Antibody Fv design against a nematode MSP domain

This site asks an antibody to recognise polar and oily chemistry side by side: strands rich in serine and threonine, together with a group of leucine, valine and phenylalanine side chains. The target is an MSP domain-containing protein from Ascarididae, possibly just one domain of it. All structures and binding outcomes here are computed, and none is measured.

Target sequence: MPAAGGVSTHTLSNPSGVRLAFKVKSTNNNEYRLRPVYGFVEATGNSPLEITRSAGPPKNDKLVIQFKEAAADASDAAPLFKEGALLGELTLPLNAA

Starting Fv: VH: QVQLKESGPGLVAPSQSLSITCTVSGFSDRFISVNWIRQPPGKGLEWLGMIIGRKSEKYNSALKSRLSITKDNSKSQVFLKMNSLQTDDTARYYCARNSFWNLFLFALPYWGQGTLVTVSA VL: DIQMTQTTSSLSASLGDRVTISCRASHDTGLGLNWYQQKPDGTLKLLIYYALKLASGVPSRFSGSGSGTDYSLTISNLEQEDVATYFCQQVIQLPMTFGGGTKLEIK

Numbering runs sequentially along each chain and follows no antibody scheme. Each candidate is built on, and compared with, the parent sequence, meaning the best design so far.

The first candidate changes heavy-chain Phe104 to Asn. This CDR-H3 residue lies against target Leu20, Phe22, Ile65 and Phe67 and forms a backbone hydrogen bond with target Ser13. Following the substitution, the Fv is predicted to bind far more weakly. No reliable complex emerges, probably because a polar amide suits this oily patch poorly.

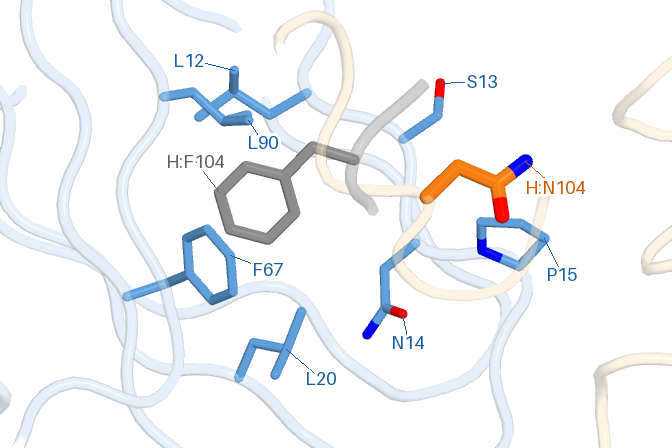
Heavy-chain Phe104 to Asn near target Leu20 and Phe67, with the old side chain gray, the new one orange and target residues blue. These views use one predicted model apiece and draw its polar contacts as dashes; the description keeps to bonds found in a majority of the models.

The next candidate pairs heavy-chain Gly53 to Lys with light-chain Leu31 to Tyr. The CDR-H2 glycine has no lasting contact, while the CDR-L1 leucine rests on target His10. The model reports improved binding, and both substitutions enter the parent sequence. The lysine grazes target Gly17, and the tyrosine stays on His10. An aromatic ring may suit the histidine better, but neither change is tested alone.

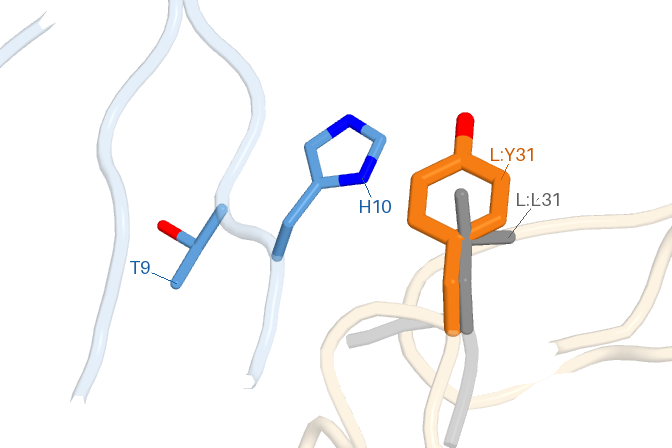
Light-chain Leu31 to Tyr beside target Thr9 and His10.

Heavy-chain Asn102 to Gln is tried with light-chain Lys53 to Tyr. The asparagine brushes target Pro15; the CDR-L2 lysine lies on target Leu92 and hydrogen-bonds to the Thr91 backbone. According to the structural model, the pair decreases binding. The glutamine makes no stable contact, and the tyrosine shifts its hydrogen bond to target Pro93. Heavy-chain Leu105 also loses a backbone bond to target Ser13, which may contribute.

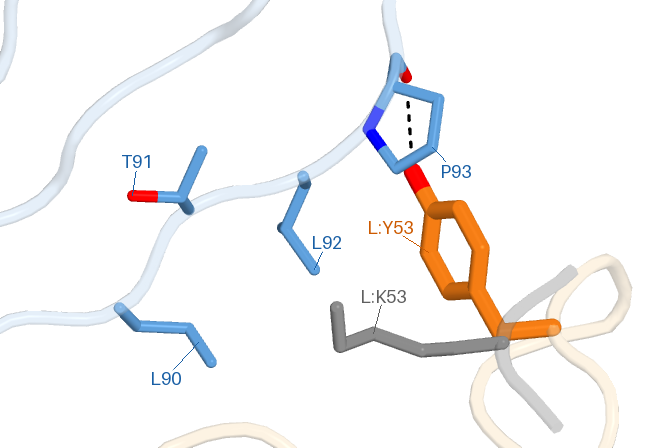
Light-chain Lys53 to Tyr beside target Thr91, Leu92 and Pro93.

Heavy-chain Leu103 to Asp replaces a side chain now resting on target Leu87. With this change, predicted binding is much weaker. The aspartate finds no lasting partner, and neighbouring heavy-chain Phe104 loses target Leu12, Ile65 and its bond to Ser13. A charge beside the hydrophobic patch seems to unsettle the loop.

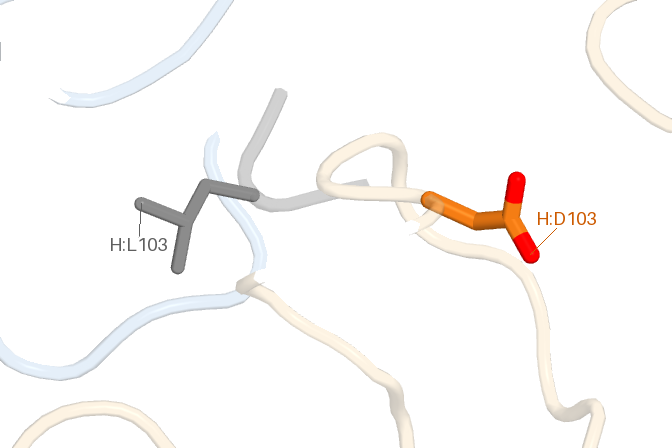
Heavy-chain Leu103 to Asp, with the earlier binder overlaid on the new pose and no target residue close enough to draw.

Heavy-chain Phe106 to Ser replaces a ring that covers target Ser13, Asn14, Pro15 and Thr44. The model output is impaired binding. Serine only skims Ser13 and Pro15, and heavy-chain Leu105 loses its backbone bond to Ser13. The short side chain probably leaves this space underfilled.

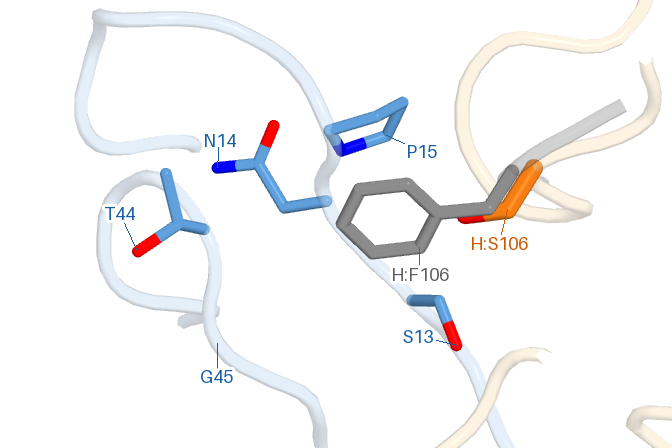
Heavy-chain Phe106 to Ser near target Ser13, Pro15 and Thr44.

Light-chain Ile92 to Thr alters a CDR-L3 residue that touches target Thr11 and hydrogen-bonds through its backbone to target Asn46. In the structural model, this sharply decreases binding. No dependable pose remains, and the contacts do not explain so large an effect from so modest a change.

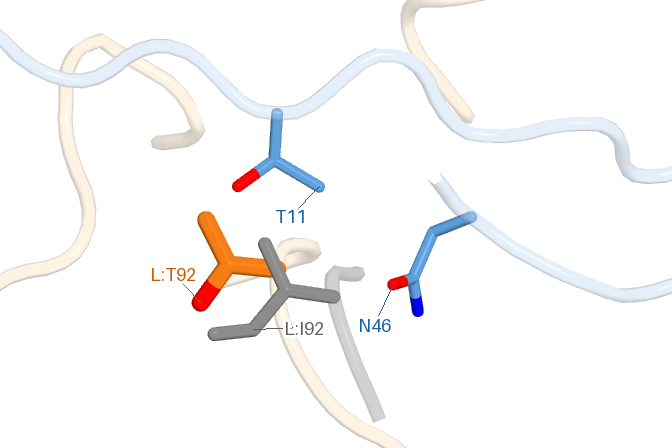
Light-chain Ile92 to Thr near target Thr11 and Asn46.

Heavy-chain Phe104 to Asn returns, now with light-chain Asp28 to Ser. The phenylalanine sits among target Leu12, Leu20, Phe22, Val41, Ile65 and Phe67, while the aspartate has no regular partner. Following both substitutions, the Fv is expected to bind far more weakly. The model cannot place it with confidence, as with the asparagine alone, so this says little about the serine.

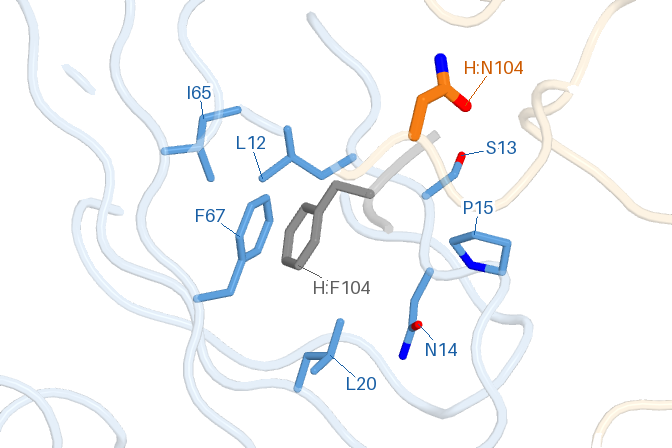
Heavy-chain Phe104 to Asn, overlaid on the earlier pose, near target Leu20, Ile65 and Phe67.

Light-chain Thr29 to Ile is combined with light-chain Tyr50 to Pro. The threonine's backbone hydrogen-bonds to target Thr11; the tyrosine hydrogen-bonds to target His10 and lies against both it and Leu92. The model gives severely impaired binding, with no trustworthy pose. Proline is the likelier cause, since it removes both ring and hydroxyl and constrains the backbone, but the pairing leaves that open.

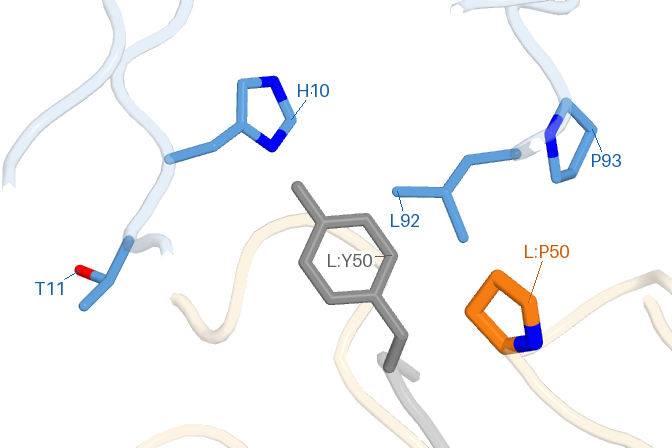
Light-chain Tyr50 to Pro near target His10, Thr11 and Leu92.

Heavy-chain Leu103 to Asn comes with heavy-chain Leu105 to Phe. The first leucine touches target Leu87; the second touches target Leu90 and shares a backbone bond with Ser13. According to the model, these changes decrease binding. The asparagine meets target Pro15 instead, and the phenylalanine keeps Leu90 but not the backbone bond. Added polarity, added bulk or both may disturb the loop.

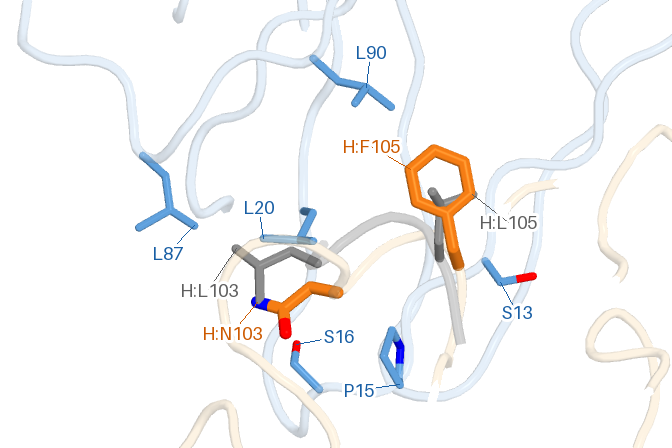
Heavy-chain Leu103 to Asn and Leu105 to Phe near target Pro15, Leu87 and Leu90.

Heavy-chain Phe104 to Leu exchanges the ring in the hydrophobic patch around target Leu20 and Phe67 for a smaller, branched group. After this substitution, the Fv is predicted to bind more strongly, and the leucine joins the parent sequence. It keeps the bond to target Ser13 and contact with Leu20, Ile65 and Phe67, giving up Leu12, Phe22 and Val41 while gaining Leu90. The patch appears to need a well-fitting nonpolar group, which need not be aromatic.

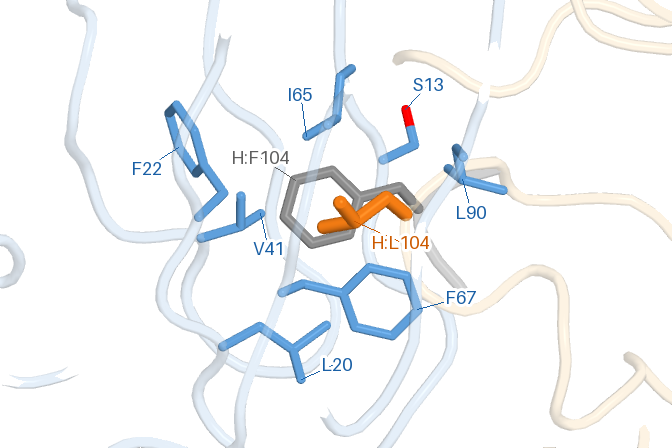
Heavy-chain Phe104 to Leu among target Leu20, Ile65, Phe67 and Leu90.

Another candidate combines heavy-chain Phe106 to Asn with light-chain Thr29 to Val, Gly32 to Leu and Ile92 to Asn. The phenylalanine covers target Ser13 and Pro15, with a backbone bond to Ser13. The threonine grazes target Thr11, the glycine has no firm contact, and the isoleucine still meets target Thr11 and Asn46. The computed result is improved binding, and all four are carried forward.

Heavy-chain Asn106 hydrogen-bonds to target Ser13 and, unlike the earlier serine, keeps solid contact with it and Pro15. Light-chain Leu32 now lies against target Thr11 and Ser13, perhaps compensating as light-chain Asn92 leaves Thr11 while keeping its backbone bond to Asn46. Light-chain Val29 remains peripheral. No single substitution can take the credit.

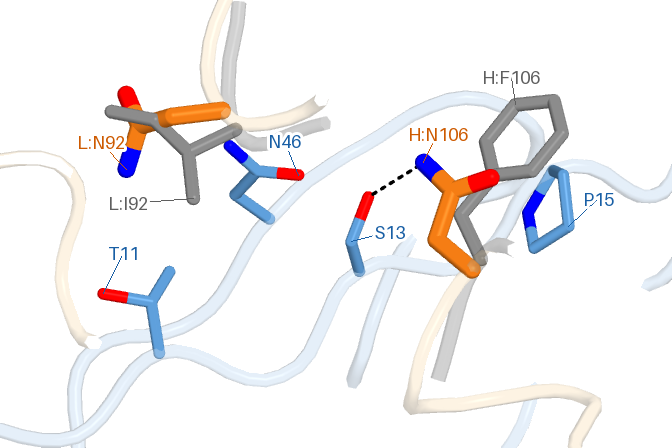
Heavy-chain Phe106 to Asn and light-chain Ile92 to Asn near target Thr11, Ser13, Pro15 and Asn46.

Heavy-chain Leu105 to Pro is paired with light-chain Val29 to Arg. The leucine rests on target Leu90 and Leu92, and the valine only brushes target Thr11. The structural model predicts a steep decrease in binding and gives no reliable pose. Proline may distort CDR-H3 beside the hydrophobic patch, though the long, charged arginine could also contribute.

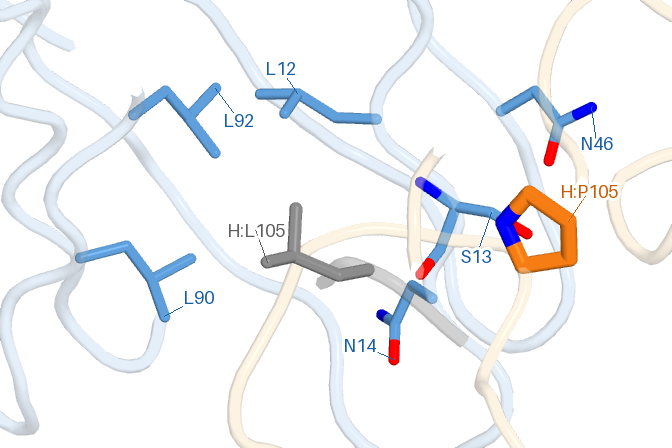
Heavy-chain Leu105 to Pro, overlaid on the earlier pose, near target Ser13, Leu90 and Leu92.

Heavy-chain Arg30 to Ile accompanies light-chain Tyr31 to Ile. The CDR-H1 arginine lies on target Val18 and forms a salt bridge with Glu69; the tyrosine hydrogen-bonds to target Ser8 and covers Thr9 and His10. Following these substitutions, modelled binding is far weaker, without a credible complex. Isoleucine can supply neither polar interaction, and either loss might be responsible.

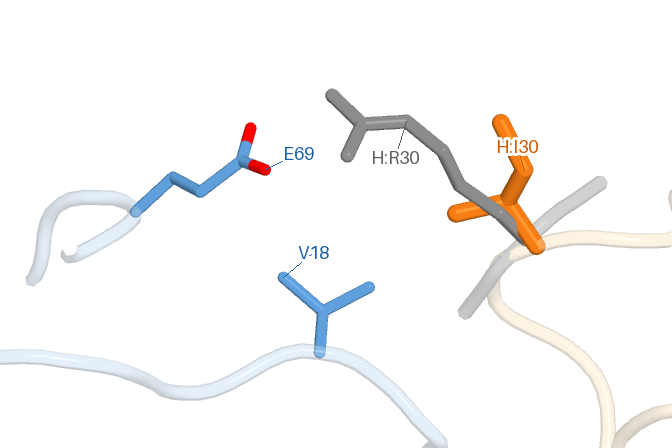
Heavy-chain Arg30 to Ile, overlaid on the earlier pose, near target Val18 and Glu69.

Heavy-chain Arg30 to Pro and Leu105 to Ile are tried with light-chain Tyr50 to Thr and Leu52 to Val. The heavy-chain pair engage target Val18, Glu69, Leu90 and Leu92. The tyrosine hydrogen-bonds to target His10 and Thr11, and light-chain Leu52 touches target Pro93. Model output shows greatly impaired binding and no convincing pose. Losing the salt bridge and the tyrosine's bonds is a plausible cause, but the effects cannot be separated.

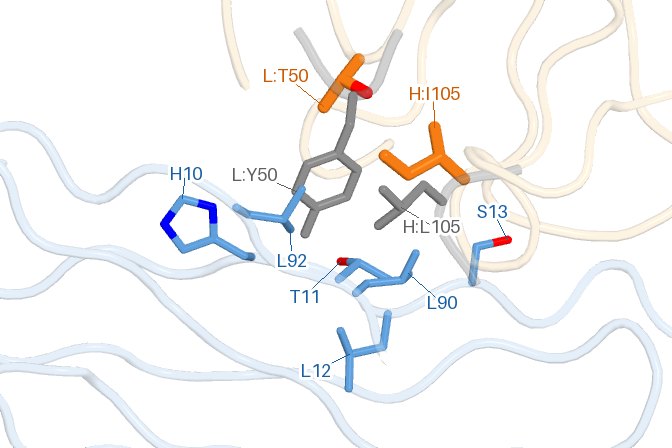
Light-chain Tyr50 to Thr and heavy-chain Leu105 to Ile near target His10, Thr11, Leu90 and Leu92.

Light-chain Lys53 to Val replaces the side chain that bonds to the target Thr91 backbone and lies on Leu92. According to the model, binding is essentially unaffected, and the parent sequence stays. Valine only grazes target Leu92 and Pro93, so the lysine's hydrogen bond seems dispensable.

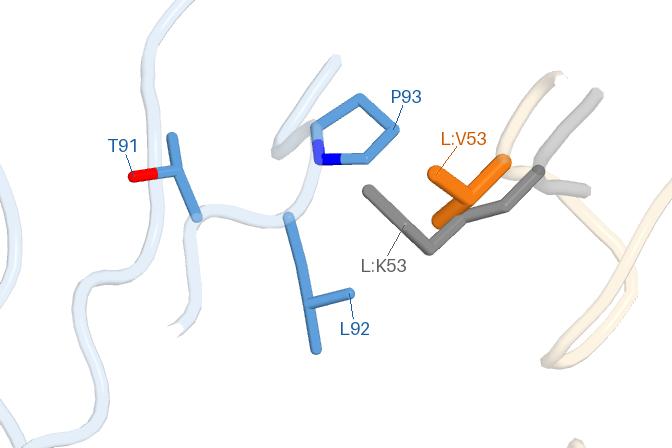
Light-chain Lys53 to Val beside target Thr91, Leu92 and Pro93.

Heavy-chain Trp101 to Glu changes a CDR-H3 residue in marginal contact with target Leu90. With it, the Fv is predicted to bind about as strongly as before, and the substitution is not kept. Glutamate is equally marginal, suggesting that this side chain sits largely outside the interface.

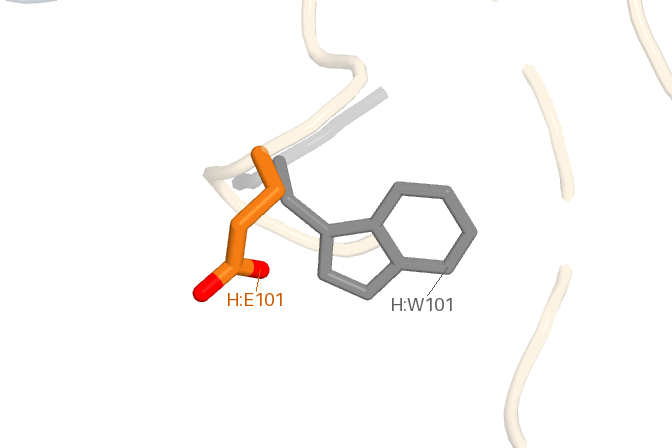
Heavy-chain Trp101 to Glu, with no target residue close enough to draw.

Heavy-chain Leu104 to Asp replaces the side chain now set against target Asn14, Leu20, Val41, Phe67 and Leu90. The model returns drastically impaired binding and no dependable pose. Burying a carboxylate here is probably costly, consistent with the results for asparagine and leucine.

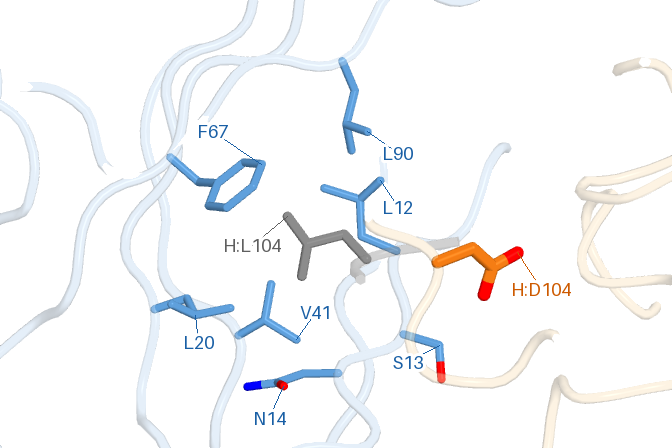
Heavy-chain Leu104 to Asp, overlaid on the earlier pose, near target Leu20, Val41, Phe67 and Leu90.

The best design overall carries heavy-chain Lys53, Leu104 and Asn106 with light-chain Val29, Tyr31, Leu32 and Asn92. It is predicted to bind far better than the starting Fv, with a confidently modelled interface.

Final Fv: VH: QVQLKESGPGLVAPSQSLSITCTVSGFSDRFISVNWIRQPPGKGLEWLGMIIKRKSEKYNSALKSRLSITKDNSKSQVFLKMNSLQTDDTARYYCARNSFWNLLLNALPYWGQGTLVTVSA VL: DIQMTQTTSSLSASLGDRVTISCRASHDVGYLLNWYQQKPDGTLKLLIYYALKLASGVPSRFSGSGSGTDYSLTISNLEQEDVATYFCQQVNQLPMTFGGGTKLEIK

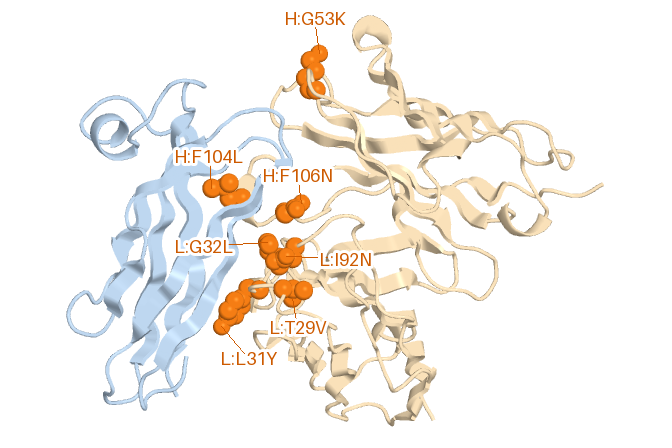
The whole final complex, with the target pale blue, the binder pale orange and side chains that differ from the start as orange spheres.

The predictions favor a nonpolar CDR-H3 over target Leu20, Phe67 and Leu90. The clearest preference is at heavy-chain position 104, where leucine outperforms phenylalanine and both asparagine and aspartate fare very badly. Leucine is also the safest choice at heavy-chain 103 and 105; aspartate at the former and, less certainly, proline at the latter are best avoided. Heavy-chain 106 seems to need enough reach to cover target Ser13 and Pro15, which asparagine offers and serine does not.

Along target Ser8 to Ser13, the favored design combines backbone hydrogen bonds with light-chain Tyr31, Leu32 and Tyr50, while heavy-chain Arg30 pairs with target Glu69. These look worth keeping, though the evidence comes from combined substitutions. Light-chain 92 accepts asparagine in the final combination, whereas threonine alone fares very poorly. Heavy-chain 101 and light-chain 53 each tolerate a very different side chain in the model, making them reasonable places to vary.